The target is a bacterial DUF3574 domain-containing protein.

Target sequence: MPSIAKQYEIYLPILYNDGTEIETGKFDTIEQELVEQFGGVTAMQRQFPLKGMWKGERQTYLDKIVVFTVVDFRGSVGQDFFTHYKEELKQRFQQEEILITAHDLTVI

Starting nanobody, numbered sequentially along the chain: QVQLVESGGGLVQVGGSLRLSCVVSGSVSNILTMGWYRQAPGKRREMVADITRGGYTFYAGSVKGRFTISRDNAKKTSYLQMNNVKPEDTGVYYCRLFSNRIYWGQGTQVTVSS

In silico complex, binder last:
Amino acid sequence: MPSIAKQYEIYLPILYNDGTEIETGKFDTIEQELVEQFGGVTAMQRQFPLKGMWKGERQTYLDKIVVFTVVDFRGSVGQDFFTHYKEELKQRFQQEEILITAHDLTVI
Amino acid sequence: QVQLVESGGGLVQVGGSLRLSCVVSGSVSNILTMGWYRQAPGKRREMVADITRGGYTFYAGSVKGRFTISRDNAKKTSYLQMNNVKPEDTGVYYCRLFSNRIYWGQGTQVTVSS
């Protein structure tokens, strides 16, 4: 029978708002936390236009980001975790907003 | 109710050492990351060190090589060993933990005197 799961994607900048690089250890900590919480995580760097992603100071240009992807097989437990995790990440990354998306999946 | 109780703060001379402790009381399970933040007067609170449940550590550049974070998972306690302290280490040090939500301690003052 197919399994029901949720996929979460966490979109993180690689620079602080002042243009300095965010320490790579902060991304490593996130990876370890997500592995410890969910058993696994995928991290990818991406480039895409920033327009519409960050409302405050961002302009239309190519920007590098890191996307962490987690699949959670435990129903709504992950959503509560990520609601609070979003606030934690806003503080760590000094961002007013952090995008986290959730998608329902059927696993074959 | 969950409480984070810091201890070990106080006055320390430049170049000296100090050890902070943070004990978590109350019912909390699945403590993932414990950490220490600090805030000097008029400045933003900044991360000092984090340690995950599995023992991964990360340090702010300003303290790397001088400070060591550790934790005892059985005692729900984190420790910050501060060595070779500098005047810029002065501030209020806050214990922090993340489980499925964020908890903060009340803070402990560290003052580095010359």
């Amino acid at each position: 029978m197919p399994s029901i799961a949720k996929q979460y994607e966490i979109y993180l900048p690689i620079l602080y708002n002042d243009g300095t690089e965010i320490e790579t250890g902060k991304f490593d900590t996130i990876e370890q936390e997500l592995v410890e919480q969910f058993g696994g995580v995928t991290a990818m760097q991406r480039q895409f236009p920033l327009k519409g992603m960050w409302k405050g100071e961002r302009q239309t240009y190519l920007d590098k980001i890191v996307v962490f992807t987690v699949v959670d097989f435990r129903g709504s437990v992950g959503q509560d975790f990520f609601t609070h995790y979003k606030e934690e990440l806003k503080q760590r990354f000094q961002q007013e907003e952090i995008l986290i998306t959730a998608h329902d999946l059927t696993v074959i | 109710q969950v409480q984070l109780v810091e201890s070990g703060g106080g006055l320390v001379q430049v170049g000296g050492s100090l050890r902070l402790s943070c004990v978590v009381s109350g019912s909390v399970s699945n403590i993932l990351t414990m950490g220490w933040y600090r805030q000097a007067p008029g400045k933003r609170r900044e991360m000092v060190a984090d340690i995950t449940r599995g023992g991964y550590t990360f340090y702010a550049g300003s303290v790397k090589g001088r400070f060591t974070i550790s934790r005892d998972n059985a005692k729900k306690t984190s420790y910050l060993q501060m060595n070779n302290v500098k005047p810029e280490d002065t501030g209020v040090y806050y214990c922090r933990l993340f489980s499925n939500r964020i908890y903060w301690g009340q803070g402990t003052q560290v003052t580095v005197s010359s």

Every structure here is computed and every binding outcome comes from a predicted interface score, not a measurement.

The first mutant changes I to L at position 102, in the binder's CDR3, and ranks about level with the start. Isoleucine rests against target E88, while leucine only grazes E88 and Q91. Neither can hydrogen bond through its side chain, which may be why this polar patch shows no preference. The starting design remains the running best.

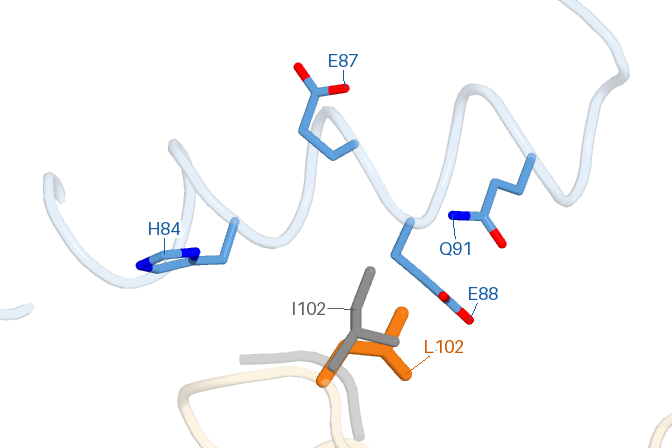
I to L at position 102, with the old side chain in gray, the new one in orange and target H84, E87, E88 and Q91 in blue. In every panel, a dashed line is a polar contact in that particular model; a bond that most other predictions lack is treated as absent in the text.

With I to S at position 102, predicted affinity rises. Serine hydrogen bonds to target E88, and a hydroxyl plausibly suits that carboxylate better than a hydrocarbon does. Elsewhere, binder L32 and F98 settle against target E33. Target E36 gains a salt bridge to binder R53 but loses its hydrogen bonds to binder T52 and the R53 backbone. This mutant becomes the running best.

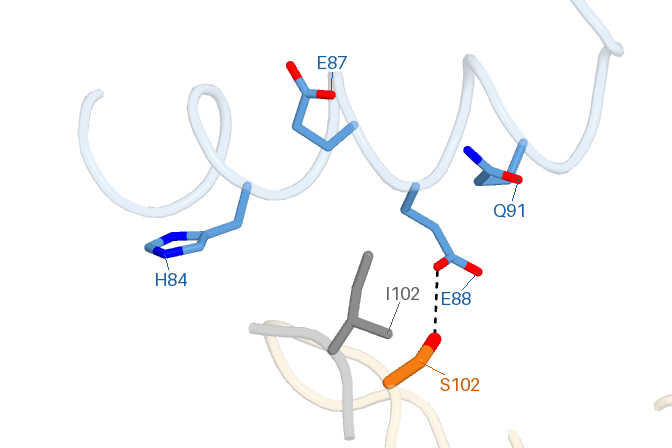
I to S at position 102, beside target H84, E87, E88 and Q91.

Changing R to F at position 101, also in CDR3, leaves predicted affinity about the same. Arginine lies against target H84 and hydrogen bonds to it, whereas phenylalanine keeps only the packing. The bond may be worth little, or the ring may make up for it. The running best keeps R101.

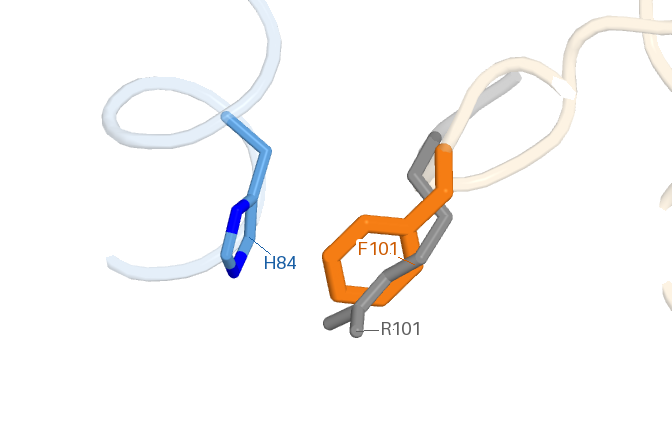
R to F at position 101, beside target H84.

The edit R to P at position 53, in CDR2, gives a far poorer predicted binder and is dropped. Arginine packs against target E36 and forms a salt bridge with it, but the mutant cannot be placed reliably on the target. Proline removes the charge and the backbone NH and restricts the loop's shape, any of which could contribute.

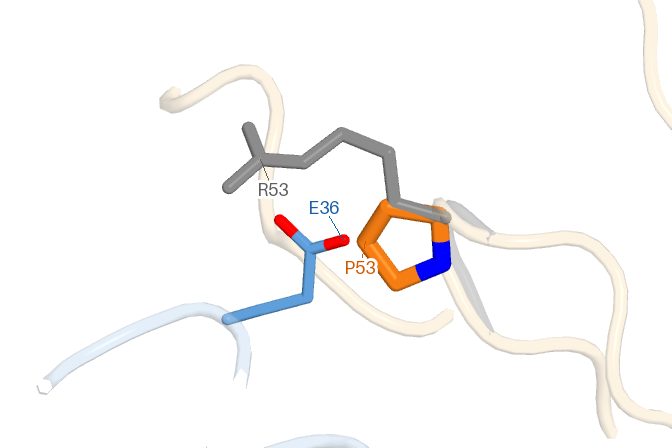
R to P at position 53, overlaid on the earlier pose near target E36.

A mutant combining T to S at position 52, F to Y at position 58 and N to S at position 100 ranks far lower. In the running best, CDR2 residue T52 touches target Q32, and F58 lies across target E23, G25 and K26. In CDR3, N100 brushes target D80, F81 and H84. The edits look mild, yet the mutant's binding position is uncertain and no single edit can be blamed. None is kept.

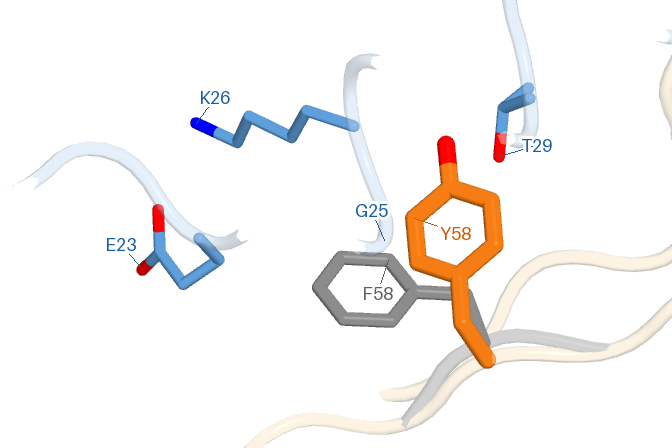
F to Y at position 58, overlaid on the earlier pose near target E23, G25, K26 and T29.

Together, R to S at position 53, N to S at position 100 and S to E at position 102 are predicted to destabilize the complex greatly. They remove the arginine that pairs with target E36 and put a carboxylate where serine bonds to target E88. A less positive binder may suit these acidic residues poorly, but there is no dependable structure to check this against or to separate the edits. The running best stands.

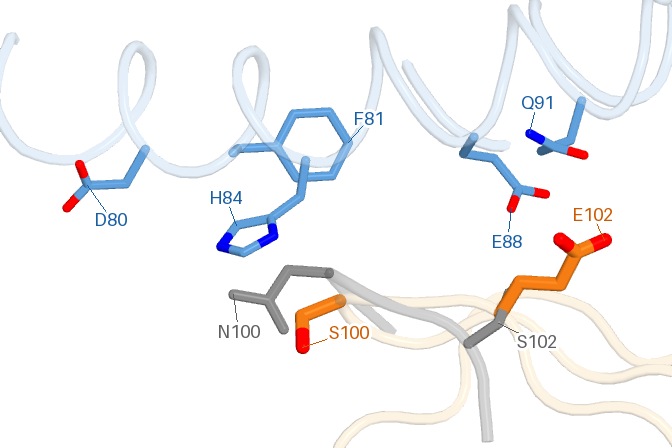
S to E at position 102 and N to S at position 100, with target D80, F81, H84, E88 and Q91.

The CDR2 edits T to I at position 52, Y to F at position 56 and F to R at position 58 make a mutant far inferior by the score. Beforehand, binder Y56 hydrogen bonds to target D28 and lies along D28, T29 and Q32, with binder T52 and F58 packed nearby. Afterward, no convincing arrangement emerges. Altering so much of this face probably spoils its fit to the target helix, and the set is discarded.

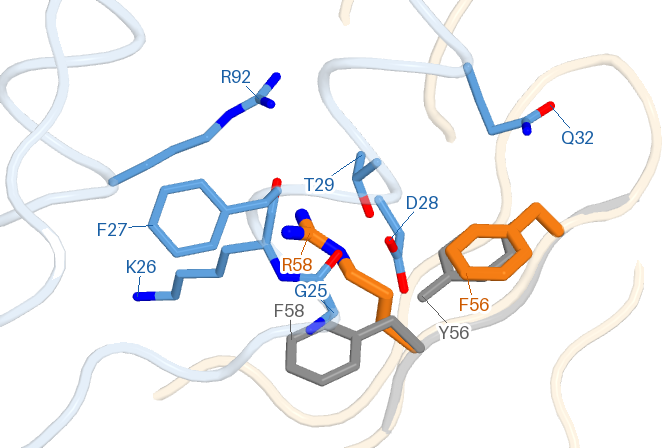
Y to F at position 56 and F to R at position 58, overlaid on the earlier pose near target G25 through T29, Q32 and R92.

The mutant with Y to G at position 59, in CDR2, is a better predicted binder. Neither residue makes lasting contact with the target, so the effect is presumably indirect, perhaps through a freer backbone. Binder W104 comes to rest on target Q91, while binder F98 leaves target E33. G59 joins S102 in the running best.

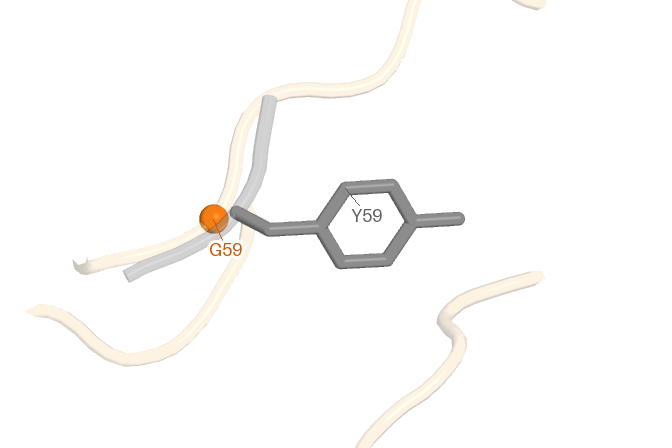
Y to G at position 59, with no target residue near enough to draw.

With T to P at position 33, F to L at position 58 and R to S at position 96, predicted affinity falls steeply. These edits reach every CDR, removing the threonine that hydrogen bonds to target E33, the ring over target E23, G25 and K26, and the arginine that pairs with target E88. The mutant has no trustworthy pose, and any of these losses could be responsible. The running best is unchanged.

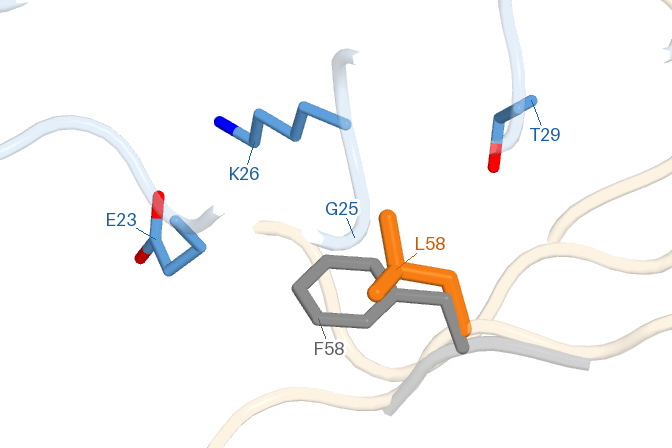
F to L at position 58, overlaid on the earlier pose near target E23, G25, K26 and T29.

Combining M to L at position 34, G to L at position 54 and R to Y at position 101 yields a mutant that ranks higher. Binder residue 34 has no persistent target contact in either form. L54 gives CDR2 a side chain to lay against target E36, and Y101 leans on target H84 as arginine does. The framework also engages: binder Y37 meets target K26, and binder R44 packs against target Y16 and forms a salt bridge with D18. In exchange, CDR1 loses the hydrogen bond from N30 to target Q37 and the packing of L32 against target E33 and F81. The binder seems to shift its seat, and no one edit can take the credit. All three enter the running best.

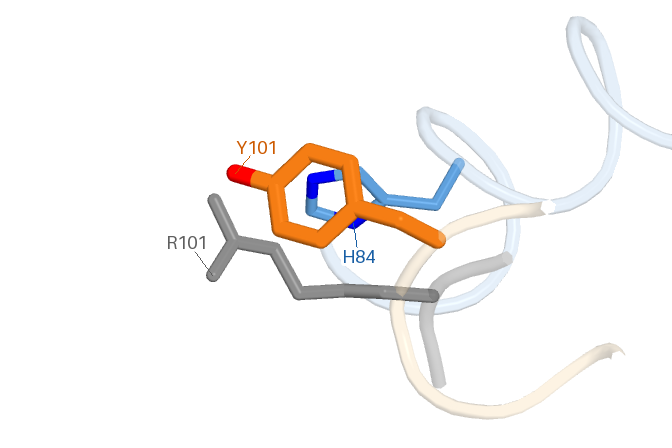
R to Y at position 101, beside target H84.

Changing D to Y at position 50, in CDR2, makes a much poorer predicted binder. Aspartate sits against target T29 and hydrogen bonds to it, while the tyrosine mutant finds no reliable placement. A bulky ring probably cannot reproduce this short polar contact, and D50 stays.

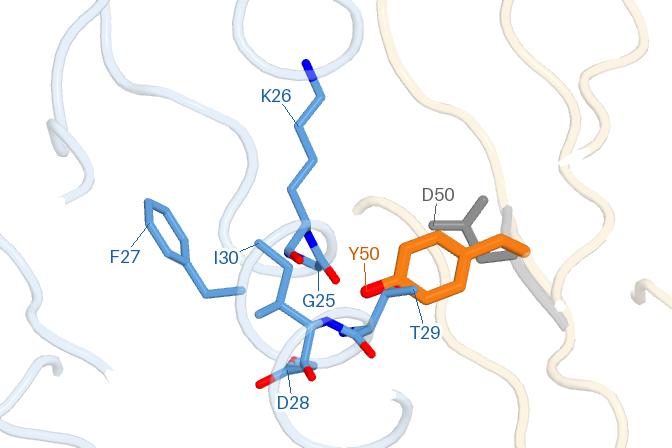
D to Y at position 50, overlaid on the earlier pose near target G25 through I30.

The edit D to L at position 50 also ranks far lower and is set aside, again with an uncertain pose. Leucine is much nearer aspartate in size, but its side chain cannot hydrogen bond to target T29. Taken with tyrosine, it suggests that the site depends on polarity and not just on size.

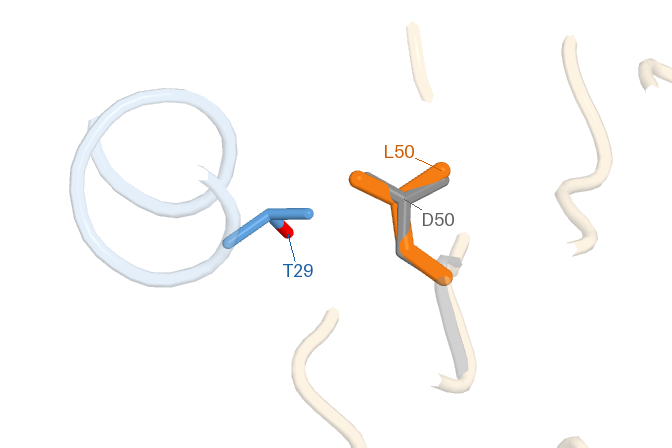
D to L at position 50, overlaid on the earlier pose near target T29.

An edit of F to R at position 98, in CDR3, is predicted to destabilize the complex severely. Phenylalanine nestles against target F81, Y85 and E88. Arginine could in principle pair with that glutamate, but no well-defined complex results. The largely aromatic patch likely favors a ring over a flexible, charged chain. F98 is retained.

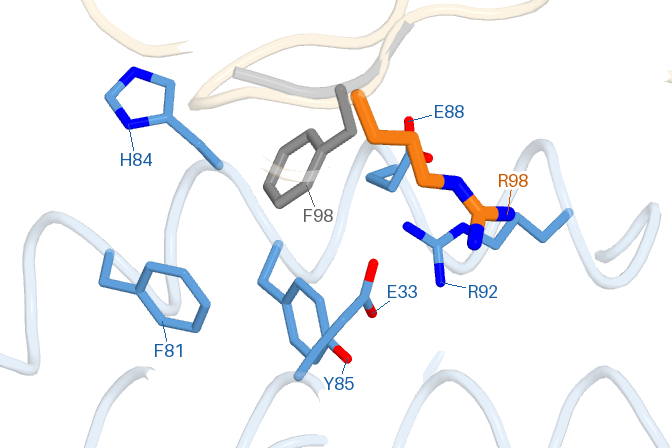
F to R at position 98, overlaid on the earlier pose near target E33, F81, H84, Y85, E88 and R92.

A mutant with R to F at position 53, F to R at position 58 and N to D at position 100 is far inferior by the score and is not kept. In the running best, the R53 backbone hydrogen bonds to target E36, F58 now covers target D28, T29 and Q32, and N100 touches and hydrogen bonds to target H84. The mutant's own contacts cannot be assigned with confidence. Losing the ring at position 58 is one plausible cause, though it is not isolated here.

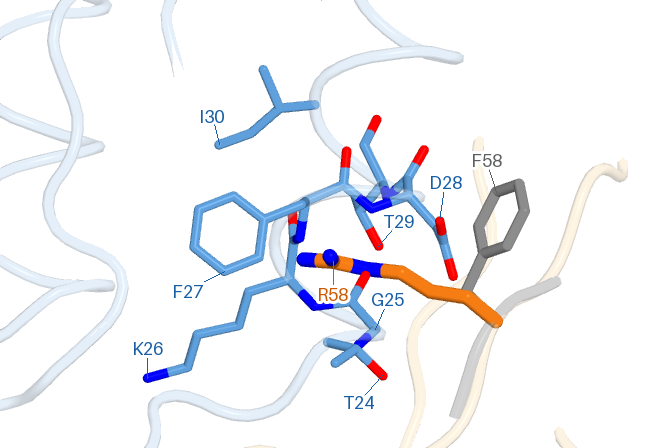
F to R at position 58, overlaid on the earlier pose near target T24 through I30.

After Y to A at position 56, predicted affinity hardly moves. Tyrosine in the running best simply rests on target Q32, and alanine still reaches that residue. The ring and hydroxyl thus appear dispensable in this pose, but the edit is not carried forward.

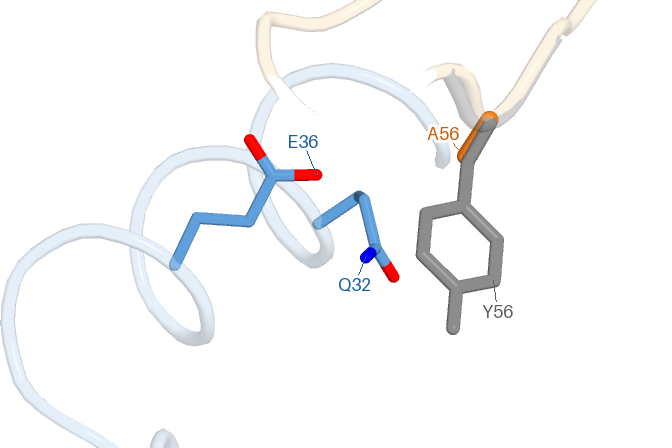
Y to A at position 56, beside target Q32 and E36.

With F to N at position 58, predicted affinity falls sharply. Phenylalanine spans target D28, T29 and Q32, whereas asparagine touches G25 and D28 and hydrogen bonds to T29. Binder Y37 also loses its packing against target K26, as does binder M47 against target E23. The new bond apparently cannot replace a broad ring and the framework contacts that accompany it. F58 stays.

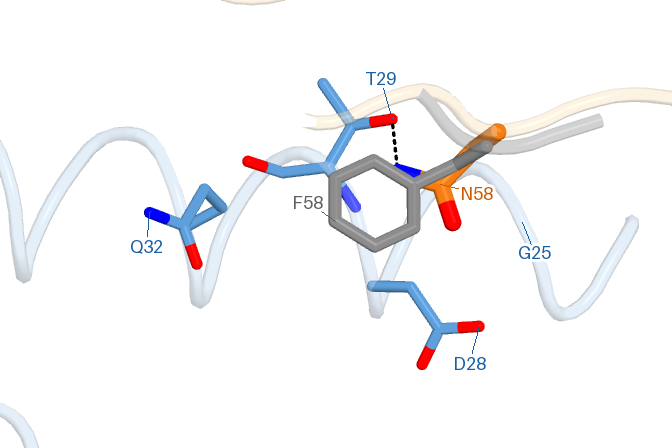
F to N at position 58, beside target G25, D28, T29 and Q32.

The mutant with Y to F at position 56 ranks far lower and is discarded. Both rings lie against target Q32, so the contacts do not explain the drop. Loss of the hydroxyl alone is no explanation either, since alanine lacks it too and is tolerated.

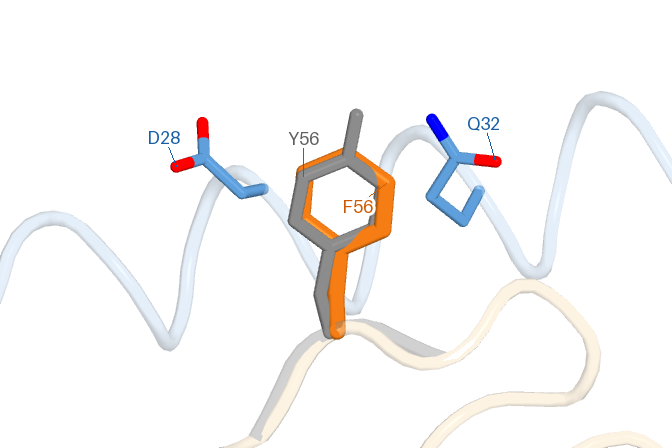
Y to F at position 56, with the old binder overlaid on the new pose near target D28 and Q32.

On its own, N to D at position 100 is about equal by the score, so N100 stays. Asparagine packs against and hydrogen bonds to target H84, while aspartate holds it through a backbone hydrogen bond, and binder R96 gains packing against target Q91. This tolerance suggests that the earlier mutant containing D100 suffers mainly from its edits at positions 53 or 58.

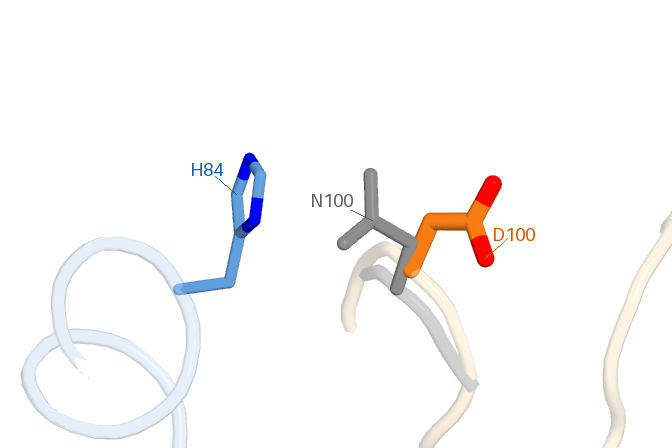
N to D at position 100, beside target H84.

The overall best design carries M to L at position 34, G to L at position 54, Y to G at position 59, R to Y at position 101 and I to S at position 102. It ranks far higher than the start, and its interface is predicted with moderate confidence.

Final sequence: QVQLVESGGGLVQVGGSLRLSCVVSGSVSNILTLGWYRQAPGKRREMVADITRLGYTFGAGSVKGRFTISRDNAKKTSYLQMNNVKPEDTGVYYCRLFSNYSYWGQGTQVTVSS

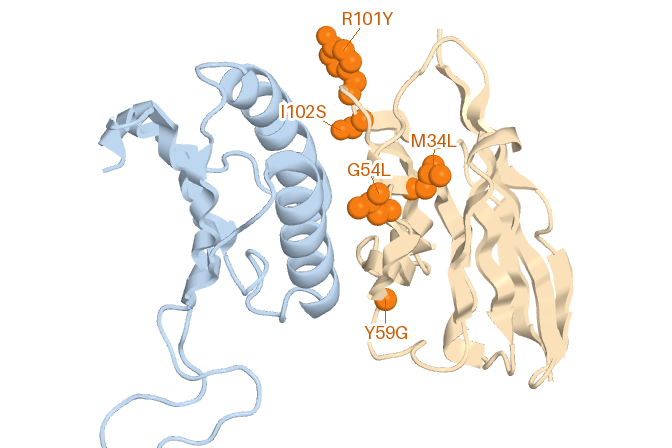
The whole final complex, with the target in pale blue, the binder in pale orange and side chains that differ from the start as orange spheres.

The predictions favor a binder that combines aromatic packing with short polar contacts on the target's helices. In CDR2, this means phenylalanine at position 58 over target D28, T29 and Q32, aspartate at 50 bonded to target T29, and arginine at 53 beside target E36, flanked by binder T52 and L54. In CDR3, it means phenylalanine at 98 against target F81 and Y85, and a small hydrogen bond donor at 102 facing target E88. The modelled interface also pairs binder T33 with target E33, binder R96 with target E88, and framework residues Y37, R44 and M47 with the target stretch from Y16 to K26, although none of these is tested alone.

Binder positions 100 and 101, beside target H84, allow some variation, and glycine is favored over tyrosine at 59. Position 56 accepts tyrosine or alanine but not phenylalanine. The predictions also argue against proline at 53, large or nonpolar side chains at 50, a small polar residue in place of the ring at 58, and a positive charge in place of the ring at 98.